Interviewer: The target, from rabbit zinc finger protein 717, is: MAFEDLAVYFTWEEWQNMNKAQKILYRDEMLETYSSLLFLGHCITKPDLIFKLEQGAEPWMVSEFLNQNLPVKPYECNNCGKAFSYKSQLIIHQRIHTGEKP

The starting design, an 87-residue minibinder, is: SESSEEEELIIRYRLKLLQLFARALRLLARSKGRSKKKRKKIKKFMKRVEKALKLLDKIRKKPSKKDMKKLEEIIKELEKAIEELEQ

Predicted complex (target, then binder):
Amino acid sequence: MAFEDLAVYFTWEEWQNMNKAQKILYRDEMLETYSSLLFLGHCITKPDLIFKLEQGAEPWMVSEFLNQNLPVKPYECNNCGKAFSYKSQLIIHQRIHTGEKP
Amino acid sequence: SESSEEEELIIRYRLKLLQLFARALRLLARSKGRSKKKRKKIKKFMKRVEKALKLLDKIRKKPSKKDMKKLEEIIKELEKAIEELEQ
């Protein structure tokens, strides 16, 4: 049984509909599931989802990218459509659209 | 072993409940700016899933075949309810 078959993913919009307590519940339940699989002796590589949850990163995916089998880059610029893996990269990139100089 | 089989079943039920929660979130997102009555039903459904997760945690701490059967029935009821909400 591979963890990927058991993992639960959300889009950004789905994640935004969770309150703080629900986000904590989801995080705790997913981490407990991974821990239980390890204790049962299942040989699994730590999934990217678990790594994100441990770091406090958001586990959502852009729904458009789920159908294209592309690397996950959830932070998309509304001006030009470029996508980034981290929010900080998007923020820095957006400065090119405000006329700001480096 | 029977203990390993029970823990694997608990994992399967936990994931089923989380998947039901995710489906409800998708419905809630699709209903934004529309029927308040349907959104309230979806939120009530989500609370039912949360309650089922608490029952699952109880079963993990104190295994009970009676409670496990009750949880299985609750999951089946939730699966039917979410399908009706998705129509």

Where do they meet?

Designer: Binder helix 1 runs from target L40, past L6, to F10 and M18, while helix 2 reaches target Q22 and E32. The site mixes hydrophobic patches with acidic residues. Every structure and binding outcome here is a computer prediction, not a measurement.

Interviewer: I need a binder at least as good as the start. Does L25M with L53S clear that bar?

Designer: No, it is predicted to fall short. In the start, binder L25 packs against target F10, E14, N17 and M18, and binder L53 against target L25. The variant has no reliable pose, so I cannot trace the loss to either edit.

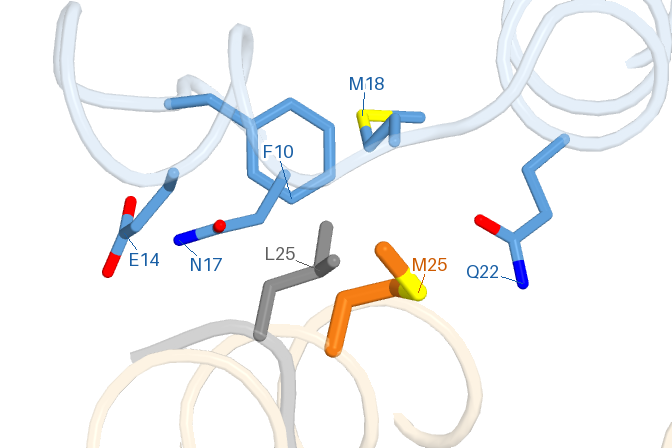
L25M near target F10, E14, N17 and M18, with the old side chain gray, the new one orange and target residues blue. In every panel, a dashed line is a polar contact in that particular model; a bond that most other predictions lack is treated as absent in the text.

Interviewer: Is A29V with M46Q going to bind worse?

Designer: No, it is predicted to bind far better. On helix 1, alanine only grazes target E13 and N17, whereas valine packs against E13 and E14, plausibly filling spare room. Position 46 on helix 2 just brushes target Q22 either way. Credit cannot be divided, and both edits enter the current lead.

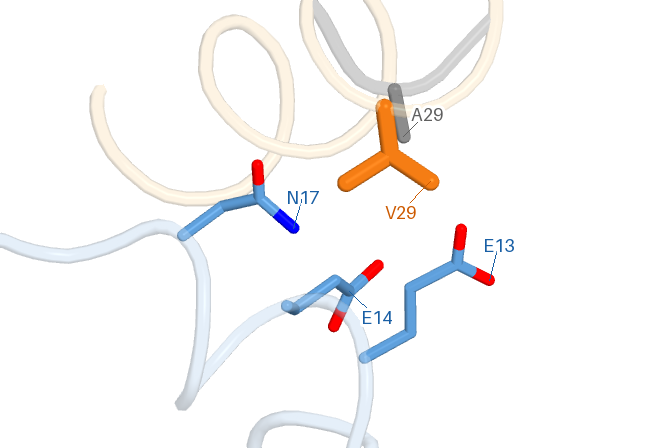
A29V near target E13, E14 and N17, with the old binder overlaid on the new pose.

Interviewer: What is the expected outcome of E7D with R60K?

Designer: Probably diminished binding. The shorter aspartate keeps target L40 but loses S36 and F39. Lysine on helix 2 preserves the salt bridge to target E32 but drops a hydrogen bond to S36. Which loss matters is unclear.

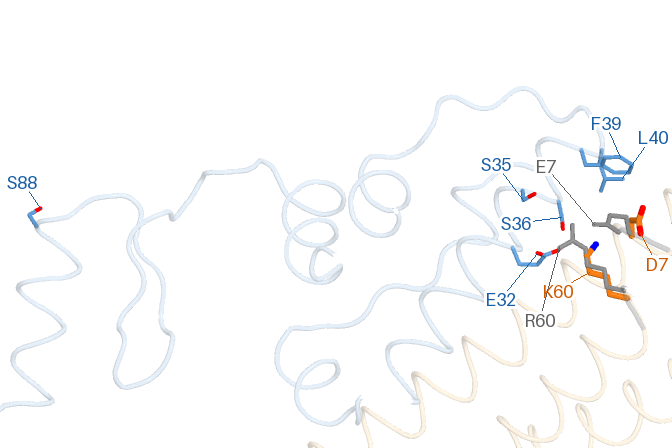
R60K and E7D near target E32, S36, F39 and L40.

Interviewer: Does S3Q with R60Q at least match the current lead?

Designer: No, the prediction is weaker binding. Position 3 hardly meets the target either way. Neutral glutamine at 60 gives up the salt bridge to target E32 and the hydrogen bond to S36, a likely cost. Binder E7 also loses S36.

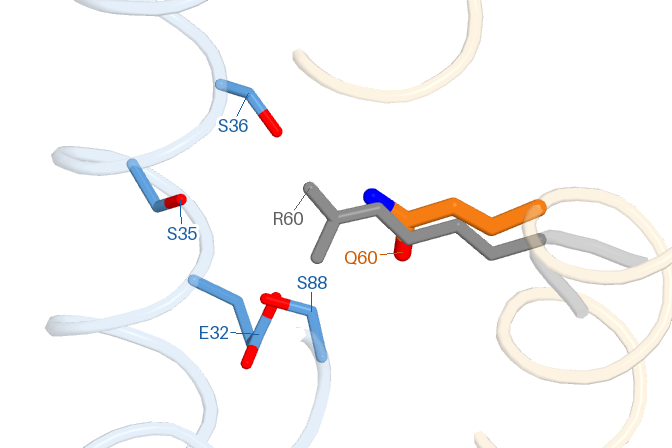
R60Q near target E32 and S36.

Interviewer: Will S4M with D57R bind worse?

Designer: No, better, by prediction. Methionine packs against target L40, which serine scarcely reaches. Binder D57, on helix 2, pairs with target K87 but sits near the like-charged E29; arginine instead forms a salt bridge with E29 and rests against E32. Added packing and relieved repulsion may both help. Both edits join the current lead.

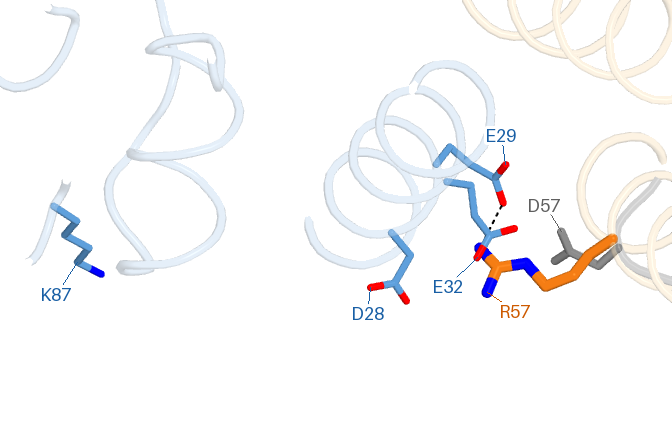
D57R near target D28, E29, E32 and K87.

Interviewer: What do you expect from L25V with L53F?

Designer: Probably unchanged binding. Valine holds target F10, E14 and M18 while releasing N17, which binder V29 picks up. Phenylalanine covers target L25 and E29 as leucine does, so its bulk brings no new partner. The current lead stays.

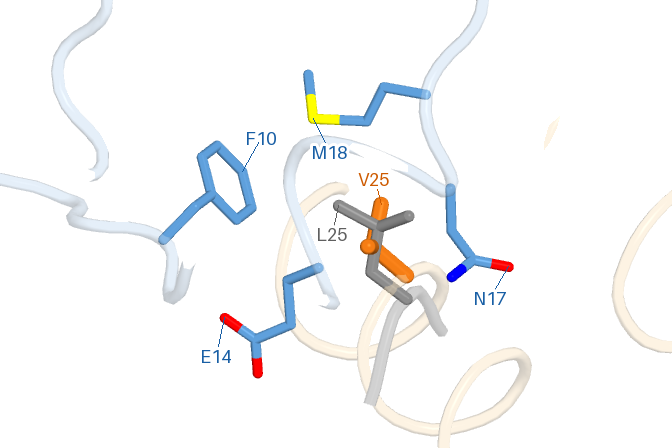
L25V near target F10, E14, N17 and M18.

Interviewer: Does M4W with R14Y clear the bar?

Designer: No, it is predicted to fall far short. The pose changes, with tryptophan on target F39 instead of L40. Binder R14, on helix 1, has a salt bridge to target E29 and a hydrogen bond to T33; tyrosine trades both for a hydrogen bond to E32. Losing that charge pair may unsettle the helix, though tryptophan could contribute.

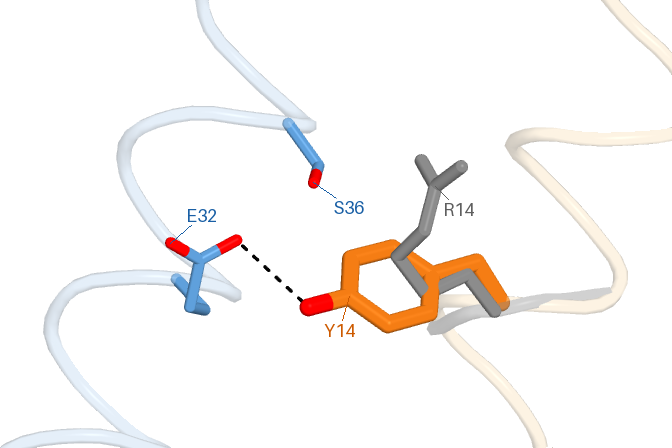
R14Y near target E32 and S36, with the old binder overlaid on the new pose.

Interviewer: Is L25A with L53M going to bind worse?

Designer: No, about equally in the model, so the current lead stands. Alanine retains only target F10 and E14, while methionine maintains the packing on target L25 and E29. Apparently position 25 can be small, at least while 53 stays hydrophobic.

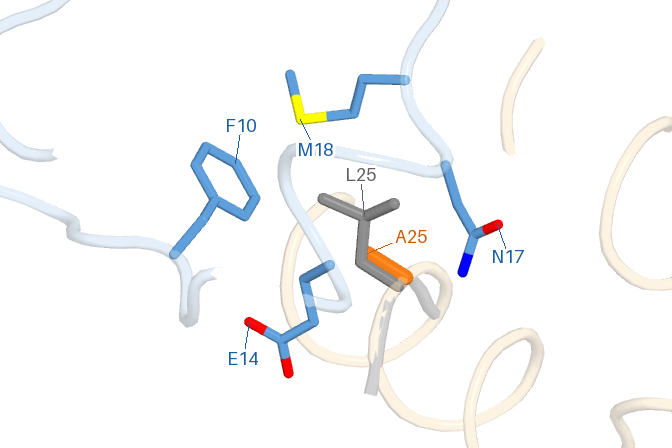
L25A near target F10, E14, N17 and M18.

Interviewer: What is the expected outcome of E7H with R12E?

Designer: Probably much diminished binding. Histidine keeps target L40 but loses S36 and F39, and position 12 gives up a faint touch on target M1. Packing on target L6 and V8 also thins. Reversing a charge near an acidic surface might hurt, but the contacts don't explain so large a drop.

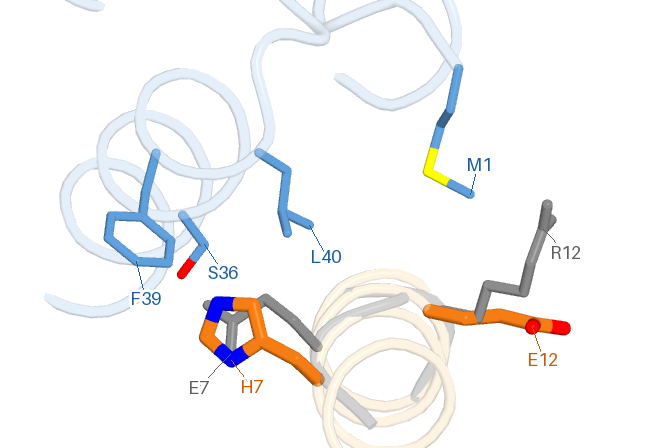
E7H and R12E near target M1, S36, F39 and L40.

Interviewer: Does L15A with L25V clear the bar?

Designer: Yes, and it is predicted to surpass it. Alanine, midway along helix 1, still packs against target L6, and valine releases only N17. Binder V29 takes up N17, E8 gains target M1, and R57 adds a salt bridge to target E32. Smaller side chains may let the helix settle better. The pair enters the current lead.

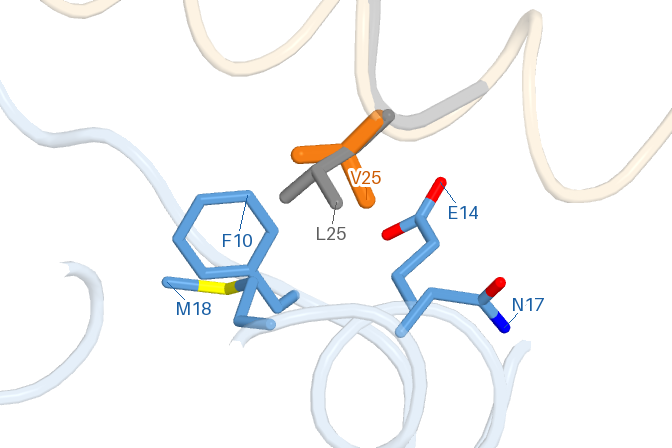
L25V near target F10, E14, N17 and M18.

Interviewer: Will R14Q with K32P bind worse?

Designer: Yes, worse, according to the prediction. Glutamine hydrogen-bonds to target E29 and T33 but cannot replace the salt bridge to E29, again suggesting that charge matters here. Proline, in the binder's loop, loses only a glancing contact with target E13, though it could alter the backbone.

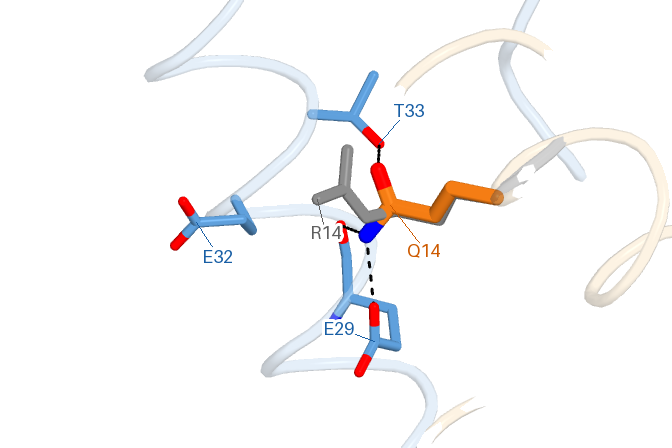
R14Q near target E29, E32 and T33, with the old binder overlaid on the new pose.

Interviewer: What should I expect from A15V with E50N?

Designer: Probably far weaker binding. Valine still meets target L6, though its branching could crowd that spot. On helix 2, asparagine loses glutamate's hydrogen bond to target Q22 and most of its contact with target L25. Binder R57 also loses its bridge to target E32. Neither edit can be singled out.

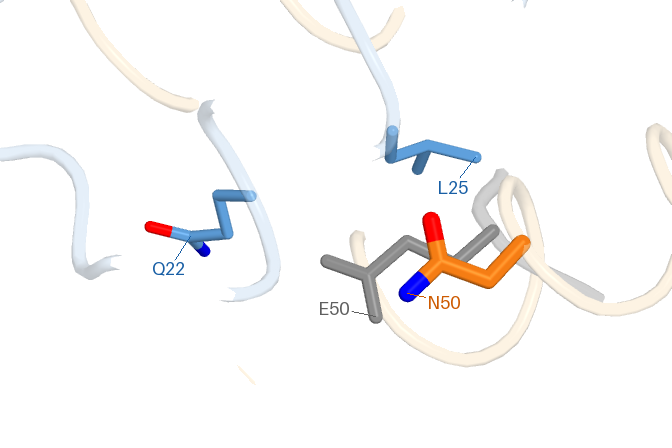
E50N near target Q22 and L25.

Interviewer: Is E7T with V25W at least as good as the current lead?

Designer: Yes, it is predicted to match it, without replacing it. Threonine keeps target L40 but loses S36, so that hydrogen bond looks dispensable. Tryptophan stays on target F10 and M18 and swaps E14 for N17, suggesting room for very different sizes.

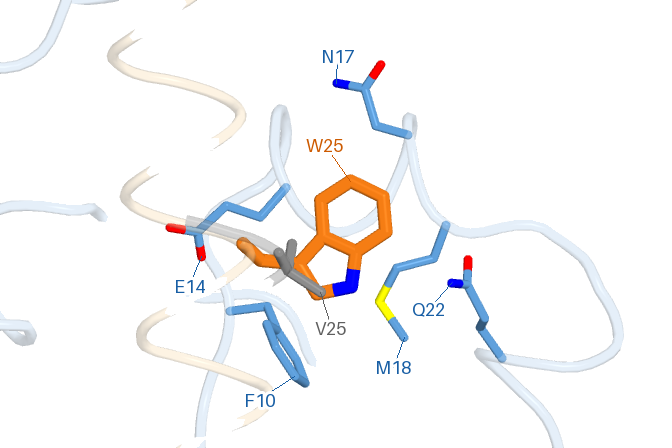
V25W near target F10, E14, N17 and M18.

Interviewer: Is E8M with R12I going to bind worse?

Designer: No, about equally, as modelled. Methionine keeps target M1 and exchanges L40 for H42, while isoleucine touches M1 as arginine does. Extra hydrophobicity here seems to buy nothing, and the current lead stays.

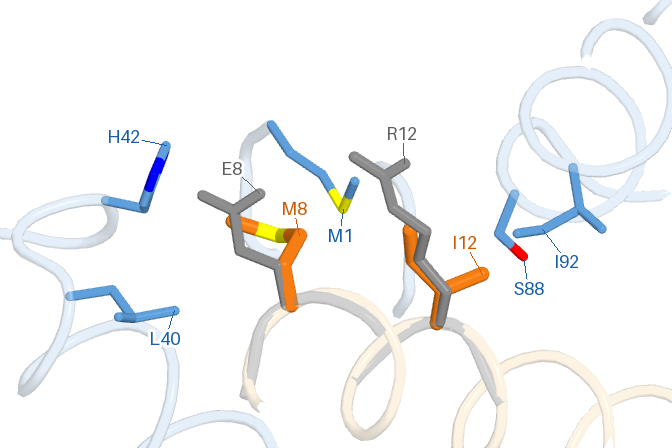
E8M and R12I near target M1, L40 and H42, with the old binder overlaid on the new pose.

Interviewer: What is the expected outcome of I11V with A15L?

Designer: Probably diminished binding. Binder I11 spans target M1, L6, S36 and L40, but the shorter valine keeps only S36. Leucine at 15 adds target T33, yet may hold the helix away. Either could explain the loss.

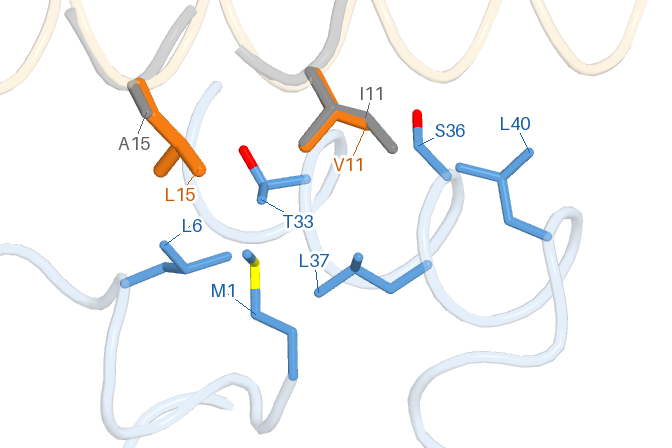
I11V and A15L near target M1, L6, T33, S36 and L40.

Interviewer: Does F21L with V25L clear the bar?

Designer: No, it is predicted to fall short. On helix 1, the F21 ring packs against target F10, M18 and Q22, whereas leucine finds no stable partner. Leucine at 25 regains target N17 as binder V29 loses it. I suspect the missing ring.

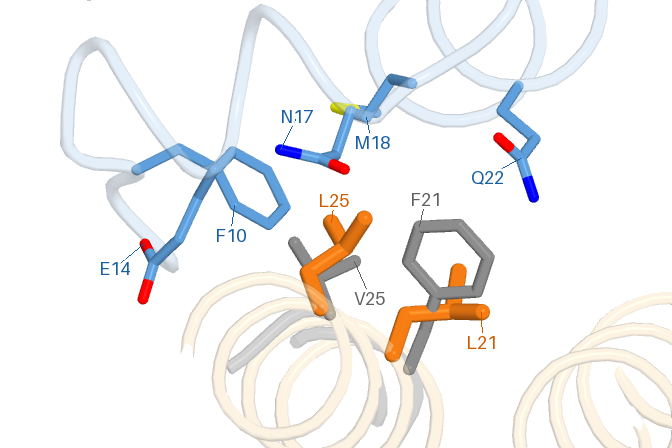
V25L and F21L near target F10, N17, M18 and Q22.

Interviewer: Will F21I with A22V bind worse?

Designer: Yes, that is the prediction. Isoleucine merely skims target F10 and L25, and binder E50 loses its hydrogen bond to target Q22. Valine at 22 keeps target F10 and adds V8, which apparently cannot make up for the ring.

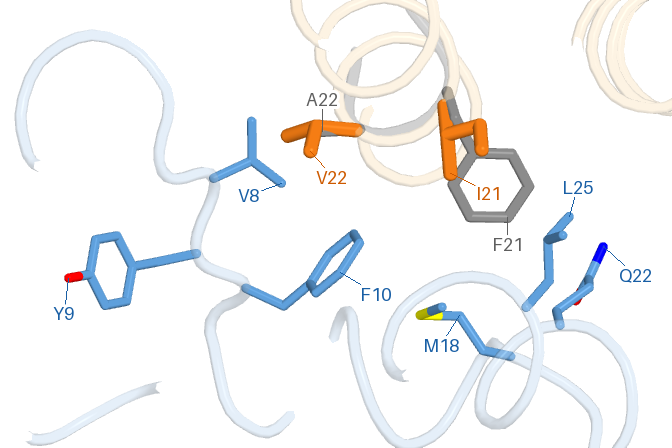
F21I and A22V near target V8, F10, M18 and Q22.

Interviewer: What do you expect from E7P with E50S?

Designer: Probably unchanged binding, so the current lead stays. Proline keeps target L40 without S36, and serine loses target Q22, while binder E8 gains a hydrogen bond to target H42. Neither glutamate seems essential, which points tentatively to A15V in the earlier design with E50N.

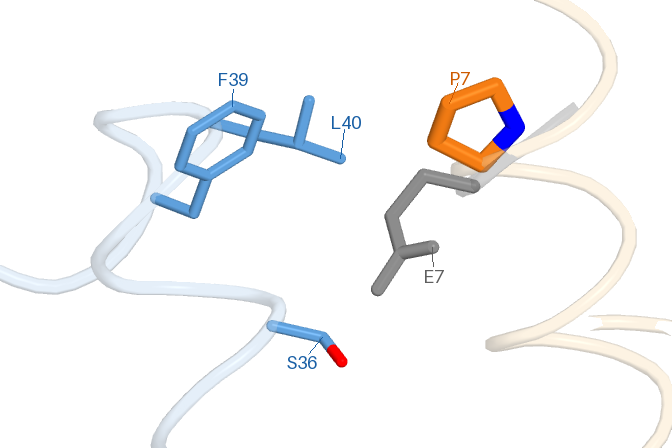
E7P near target S36, F39 and L40.

Interviewer: Does L18V with F21I clear the bar?

Designer: No, it is expected to fall short. Valine on helix 1 keeps target V8 and E29 and adds M30, but isoleucine again leaves target M18 and Q22 and hardly reaches F10. The lost ring is the likelier cause.

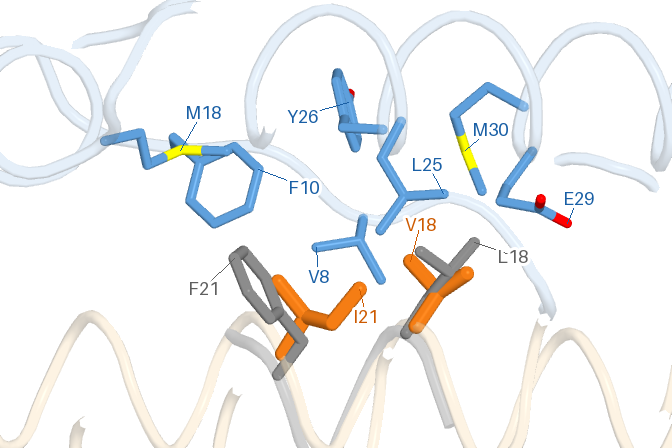
L18V and F21I near target V8, F10, M18, E29 and M30.

Interviewer: Which design comes out best?

Designer: The one carrying S4M, L15A, L25V, A29V, M46Q and D57R, predicted to bind far better than the start, with a confidently modelled interface.

Its sequence is: SESMEEEELIIRYRAKLLQLFARAVRLLVRSKGRSKKKRKKIKKFQKRVEKALKLLRKIRKKPSKKDMKKLEEIIKELEKAIEELEQ

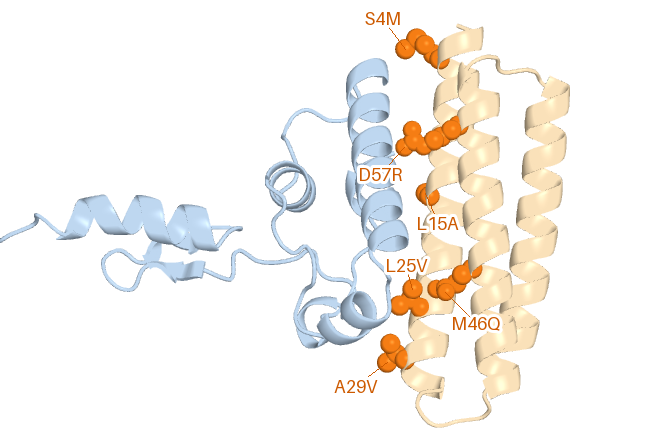
The final complex, with the target pale blue, the binder pale orange and side chains that differ from the start as orange spheres.

Interviewer: What does this target want from a binder?

Designer: Edits come in pairs, so individual roles are inferred. The predictions favor a hydrophobic stripe along binder helix 1: M4 on target L40, I11 across M1, L6 and L40, a small A15 against L6, an aromatic F21 on F10 and M18, and V29 beside E13 and E14. They also favor arginines at binder 14, 57 and 60, facing target E29 and E32, and a hydrophobic residue at 53 over target L25.

Binder position 25 accepts many sizes, and 7, 8, 12 and 50 tolerate some substitutions. The predictions argue against removing the ring at 21, shortening 11, enlarging 15, neutralizing 14 or 60, or placing an acidic side chain next to target E29.